Biochemist: How does a binder grip a helix whose small alanines and greasy side chains lie among charged ones? That is the site on this Paenibacillus zinc ribbon domain-containing protein.

The target is: MNIIQKVKQGATDAAKLAQNKVEITKYKSQVASKEREVERYQMLIGQAVFLSFQAGEPYPVTSRTTITEHCKVIVHLQKDIEALEQQIMNLKREKVCVCGTVISQEAYYCSMCGKKYIGFK

The starting minibinder, 91 residues long, is: SEEEEEFEELLEELEEEVEEYAEKFLDRIEEKLEEKIEELKEGDISAEELERYARWYLESFEDALENYVDEKLEKILELREEVEEAIEEVQ

Structural biologist: It lays two helices along that surface. Every structure here is modelled, and every verdict on binding is a prediction, not a measurement. Each binder variant is compared with the parent sequence, the best design so far.

Biochemist: Gain, loss or no change from glutamate 34 to serine, alanine 54 to aspartate and leucine 65 to isoleucine?

Structural biologist: A large predicted loss, with no reliable docking. Ala54 rests against target Ile3, where a carboxylate is probably unwelcome, though the other mutations may contribute.

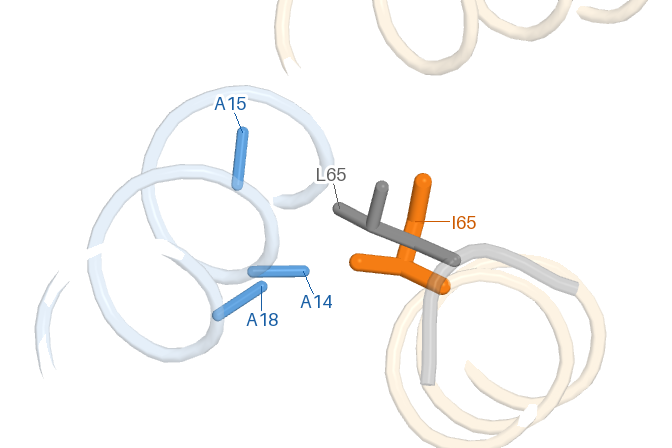
Leucine 65 to isoleucine (old side chain gray, new orange), with target Ala14, Ala15 and Ala18 (blue). The close-ups each come from a single predicted structure, whose polar contacts are dashed; the discussion ignores those that don't recur across predictions.

Biochemist: With phenylalanine 61 to tyrosine and leucine 73 to isoleucine, is it a stronger binder or a weaker one?

Structural biologist: Stronger, by prediction, and this becomes the parent sequence. On the second helix, Tyr61 gives up target Ala14 but stays against Ala11 and hydrogen-bonds to its backbone. Ile73 keeps target Lys21 and trades Thr25 for the greasier Val22. Either mutation could be responsible.

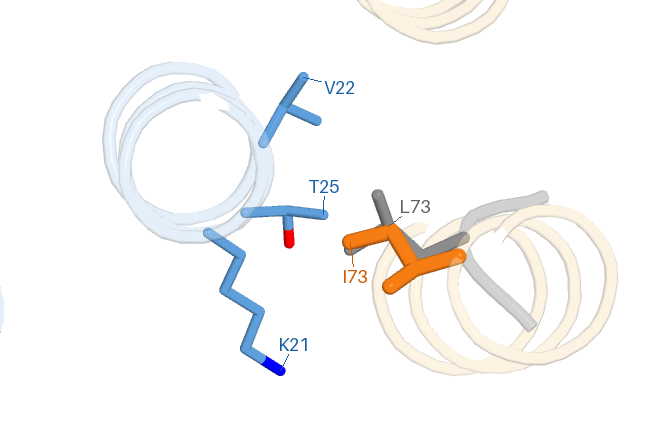
Leucine 73 to isoleucine by target Lys21, Val22 and Thr25, with the old binder overlaid on the new pose.

Biochemist: Is binding preserved with glutamate 4 to tyrosine, phenylalanine 7 to tyrosine and isoleucine 73 to leucine?

Structural biologist: No, predicted binding falls sharply, and the binder's placement becomes uncertain. Leu73 is tolerated in the starting design, so I suspect losing Glu4's salt bridge to target Arg36, or altering Phe7 against target Ser29.

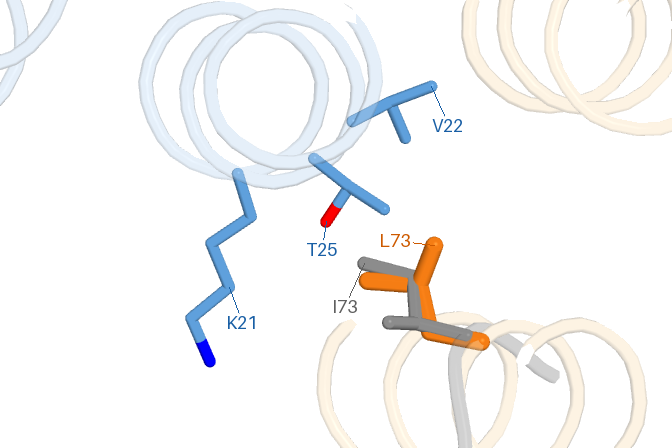
Isoleucine 73 to leucine, with target Lys21, Val22 and Thr25.

Biochemist: Pick a word for valine 18 to glutamate with isoleucine 37 to leucine: stronger or weaker?

Structural biologist: Much weaker, as modelled. Position 37 still meets target Ile4. But Val18, midway along the first helix, covers target Ala15, Ala18 and Gln19, whereas glutamate keeps only Ala18. Tyr61's hydrogen bond also disappears. Charge probably suits this alanine patch poorly.

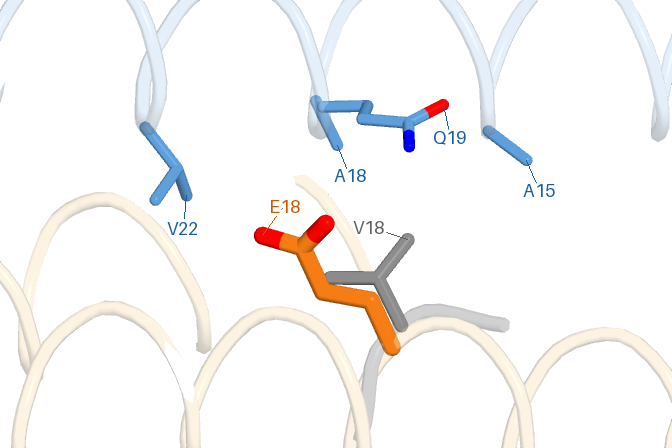
Valine 18 to glutamate, with target Ala15, Ala18 and Gln19.

Biochemist: Would binding suffer from glutamate 15 to leucine, glutamate 74 to aspartate and arginine 80 to glutamate?

Structural biologist: Yes, badly, in the prediction. Yet Leu15 removes a like-charge pairing with target Glu23, Glu80 still hydrogen-bonds to target Ser29, and position 74 stays off the interface. Arg80's packing on Ser29 and Glu30's on target Lys8 are lost, but the contacts don't clearly explain such a drop.

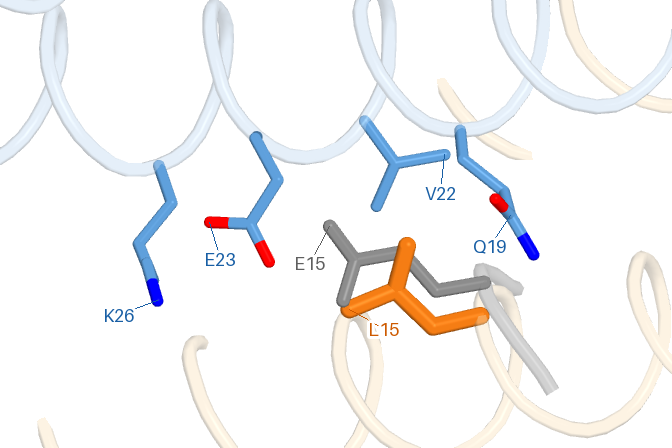
Glutamate 15 to leucine, with target Gln19, Val22 and Glu23.

Biochemist: Would leucine 65 to glutamate and valine 69 to serine make the binder better?

Structural biologist: Probably not; it looks far worse, with no convincing modelled complex. Leu65 covers target Ala14 and Ala18, and Val69 grazes target Ala18 and Val22. Polar replacements would presumably shed water there without finding partners.

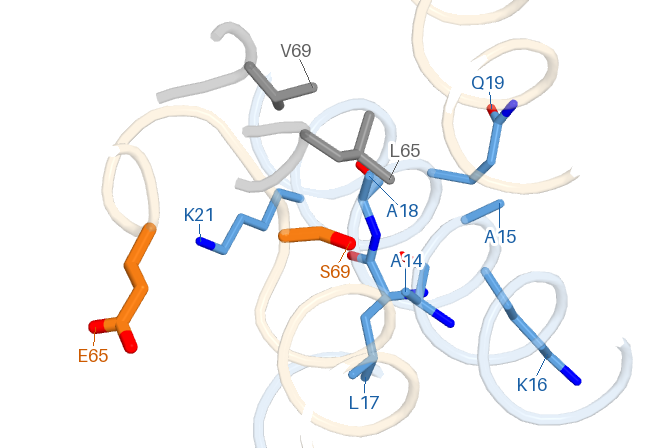
Leucine 65 to glutamate and valine 69 to serine, overlaid on the parent's pose by target Ala14 and Ala18.

Biochemist: Gain, loss or no change from phenylalanine 7 to glutamate and glutamate 66 to proline?

Structural biologist: A large computed loss. Glu7 replaces packing on target Ser29 with a hydrogen bond, while Pro66 forfeits a salt bridge to target Lys21. Proline, lacking a backbone amide hydrogen, may also distort the second helix.

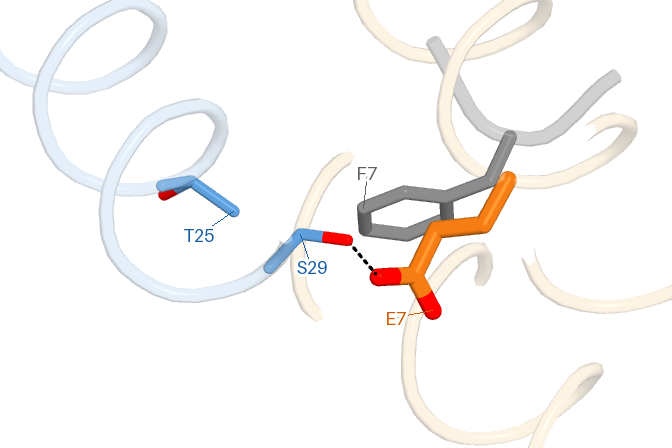
Phenylalanine 7 to glutamate, with target Thr25 and Ser29.

Biochemist: Which describes glutamate 30 to tyrosine with leucine 33 to tyrosine: a stronger binder or a weaker one?

Structural biologist: A far weaker one is predicted, without a dependable binding mode. Tyrosine cannot replace Glu30's salt bridge to target Lys8, and may be too bulky where Leu33 fits against target Ile4 and Val7.

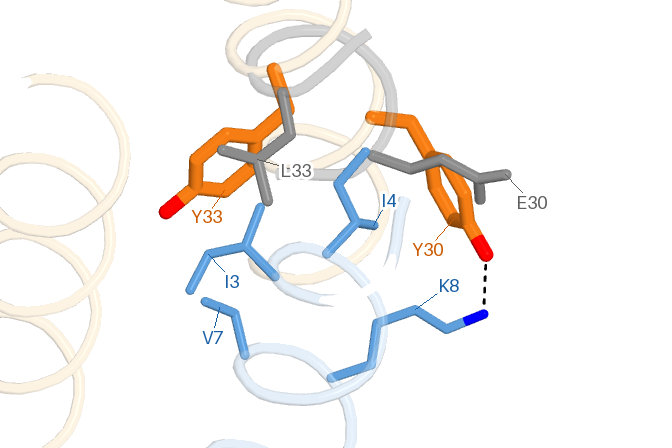
Glutamate 30 and leucine 33 to tyrosine, with target Ile4, Val7 and Lys8.

Biochemist: Is binding preserved with leucine 11 to tyrosine, glutamate 15 to lysine and glutamate 84 to glutamine?

Structural biologist: Preserved and improved, the prediction says, so all three join the parent sequence. Tyr11 keeps leucine's contacts with target Val22, Thr25 and Lys26 and hydrogen-bonds to Ser29, which binder Arg80 stops doing. Lys15 turns repulsion from target Glu23 into a salt bridge and gains a backbone hydrogen bond with target Gln19, though it sits near the positive Lys26. Gln84 swaps a salt bridge to target Arg36 for a hydrogen bond and packing. No mutation can be credited alone.

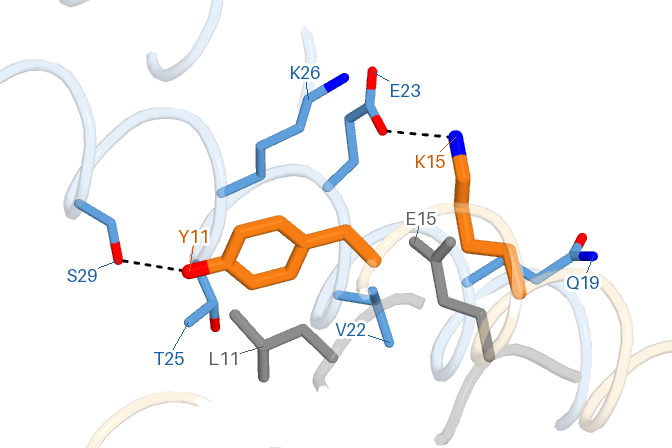
Leucine 11 to tyrosine and glutamate 15 to lysine, with target Glu23, Lys26 and Ser29.

Biochemist: Stronger or weaker with glutamate 12 to aspartate, glutamate 19 to glutamine and isoleucine 29 to alanine?

Structural biologist: Neither; predicted binding is about equal, so the parent sequence stays. Asp12 keeps the salt bridge to target Lys26 while avoiding Glu23, position 19 remains marginal, and Ala29 loosens contact with target Val7. Small effects may cancel.

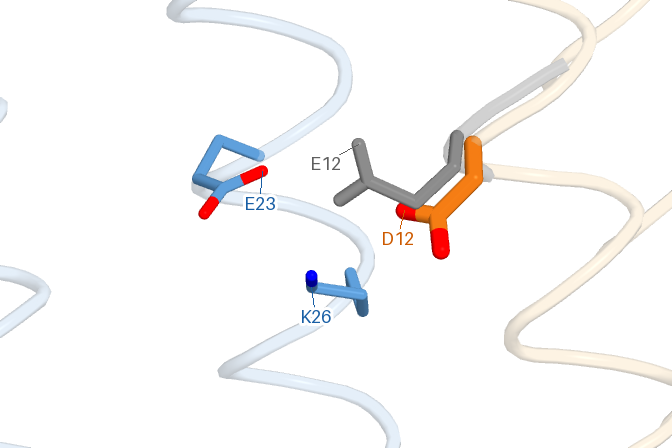
Glutamate 12 to aspartate, with target Glu23 and Lys26.

Biochemist: Would binding suffer from glutamate 8 to asparagine, phenylalanine 25 to glutamate and glutamate 74 to aspartate?

Structural biologist: No, it is expected to hold steady, and none is kept. Position 25 lets go of target Val7 and Ala11. Position 8 goes from skimming target Lys26 to hydrogen-bonding with Gln30, perhaps compensating.

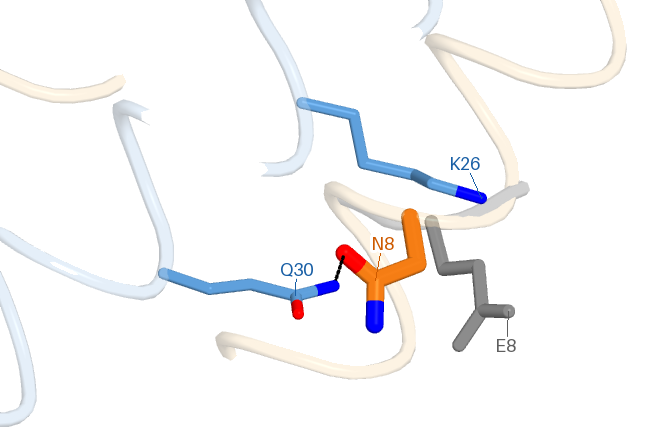
Glutamate 8 to asparagine, with target Lys26 and Gln30.

Biochemist: Would valine 69 to threonine and glutamate 74 to aspartate improve the binder?

Structural biologist: Probably not; predicted binding looks unchanged, and neither is adopted. Threonine sits more snugly on target Ala18, and its valine-like shape may explain the tolerance. Asp74 has no lasting contact.

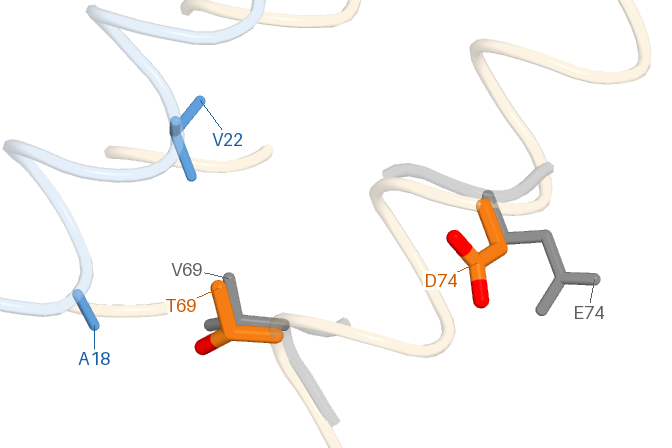
Valine 69 to threonine and glutamate 74 to aspartate, with target Ala18 and Val22.

Biochemist: Gain, loss or no change from leucine 14 to glutamine and leucine 33 to glutamate?

Structural biologist: A large predicted loss, leaving no trustworthy complex. Leu14 lies on target Val22, and Leu33 on target Ile4 and Val7. Making both polar probably undermines separate hydrophobic footholds of the first helix.

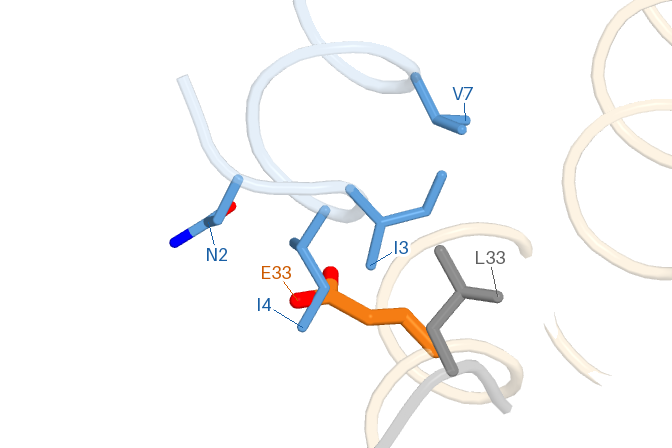
Leucine 33 to glutamate, overlaid on the parent's pose by target Ile4 and Val7.

Biochemist: Do tyrosine 11 to alanine, glutamate 30 to phenylalanine and glutamine 84 to serine give a stronger binder or a weaker one?

Structural biologist: Much weaker by prediction, with no settled placement. Alanine cannot span target Val22 to Ser29 as Tyr11 does, phenylalanine cannot form a salt bridge with target Lys8, and serine may fall short of target Arg36. Any could matter.

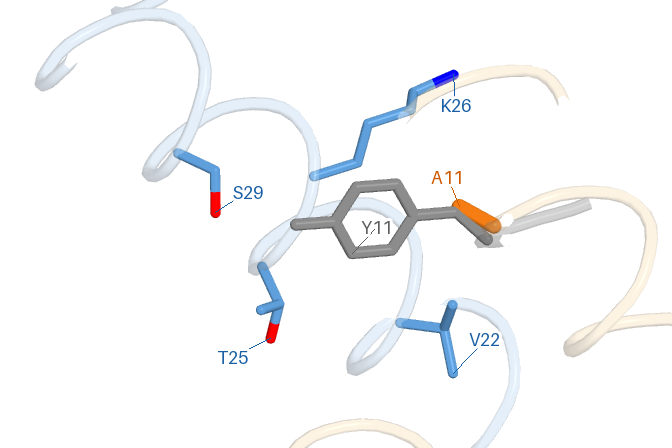
Tyrosine 11 to alanine, overlaid on the parent's pose by target Val22, Thr25, Lys26 and Ser29.

Biochemist: Is binding preserved with glutamate 62 to isoleucine and valine 69 to threonine?

Structural biologist: Yes, essentially, as computed; the parent sequence stands. Both positions only brush the target before and after, Ile62 at target Ala14, Val96 and Cys97, so the added hydrophobic surface probably stays mostly exposed.

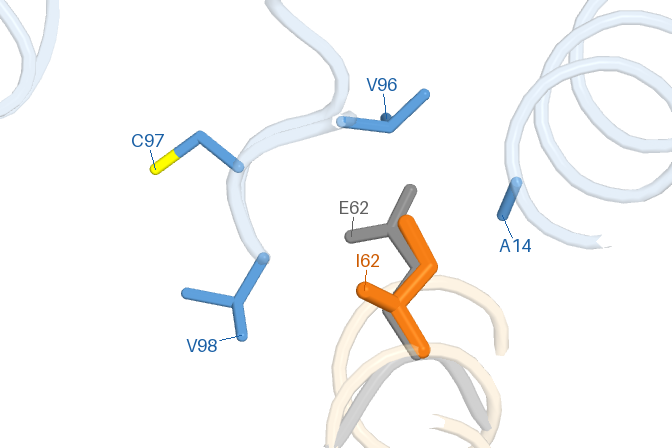
Glutamate 62 to isoleucine by target Ala14, Val96 and Cys97, with the old binder overlaid on the new pose.

Biochemist: Pick a word for glutamate 35 to glycine with glutamate 74 to aspartate: stronger or weaker?

Structural biologist: Neither; the prediction is about equal, and they aren't carried forward. Neither position steadily touches the target, before or after, which probably explains it.

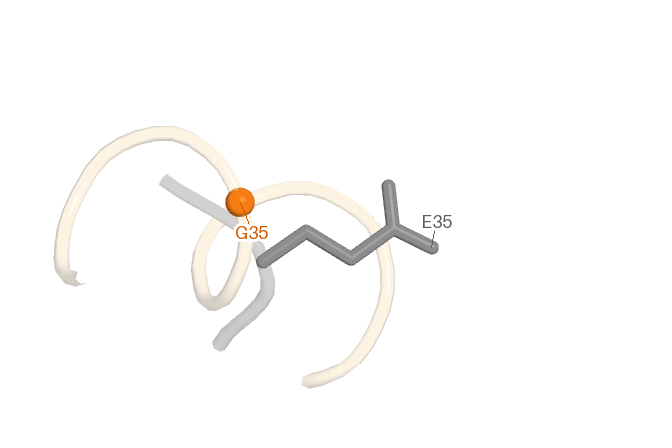
Glutamate 35 to glycine, with no target residue near enough to draw.

Biochemist: Would binding suffer from leucine 14 to asparagine, isoleucine 29 to leucine and leucine 65 to isoleucine?

Structural biologist: Yes, predicted binding suffers greatly. Asn14 nearly loses target Val22, Leu29 keeps target Val7, and Ile65 shifts from target Ala14 to Ala15 while retaining Ala18. Uncovering Val22 is a plausible cause, but Ile65 also appears in another much weaker variant.

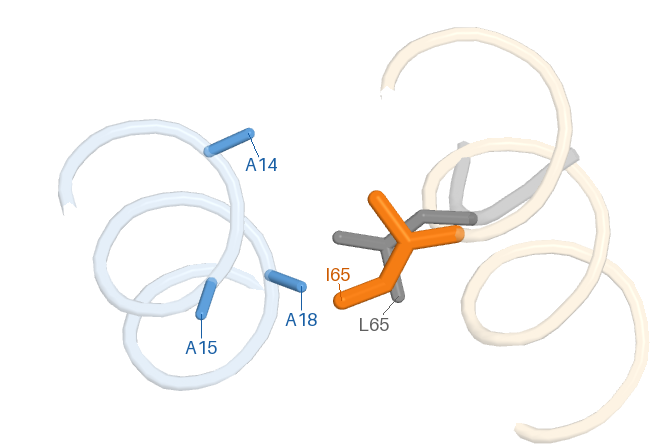
Leucine 65 to isoleucine, with target Ala14, Ala15 and Ala18.

Biochemist: Which design comes out best overall?

Structural biologist: The one carrying Tyr11, Lys15, Tyr61, Ile73 and Gln84. Its interface is confidently modelled, and it is predicted to bind far better than the start.

Its sequence is: SEEEEEFEELYEELKEEVEEYAEKFLDRIEEKLEEKIEELKEGDISAEELERYARWYLESYEDALENYVDEKIEKILELREEVQEAIEEVQ

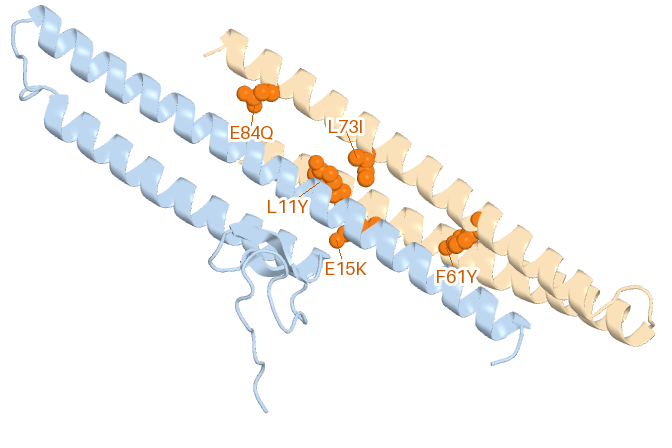
The final complex, target pale blue and binder pale orange, with side chains changed from the start as orange spheres.

Biochemist: So what does this target want from a binder?

Structural biologist: The predictions favor a long hydrophobic stripe: binder Leu33 and Ala54 at target Ile3, Ile4 and Val7, binder Val18 and Leu65 over the central alanines, and binder Leu14 and Ile73 on target Val22. Alongside it, they favor tyrosines at 11 and 61 that both pack and hydrogen-bond, and matched polar partners: Lys15 for target Glu23, Glu30 for target Lys8 and Gln84 for target Arg36.

Peripheral binder positions 35, 62 and 74 look tolerant. Because the mutations come in groups, each assignment is an inference, but the predictions argue against charged or polar groups in that stripe, bulky rings at 30 and 33, and proline within a contact helix.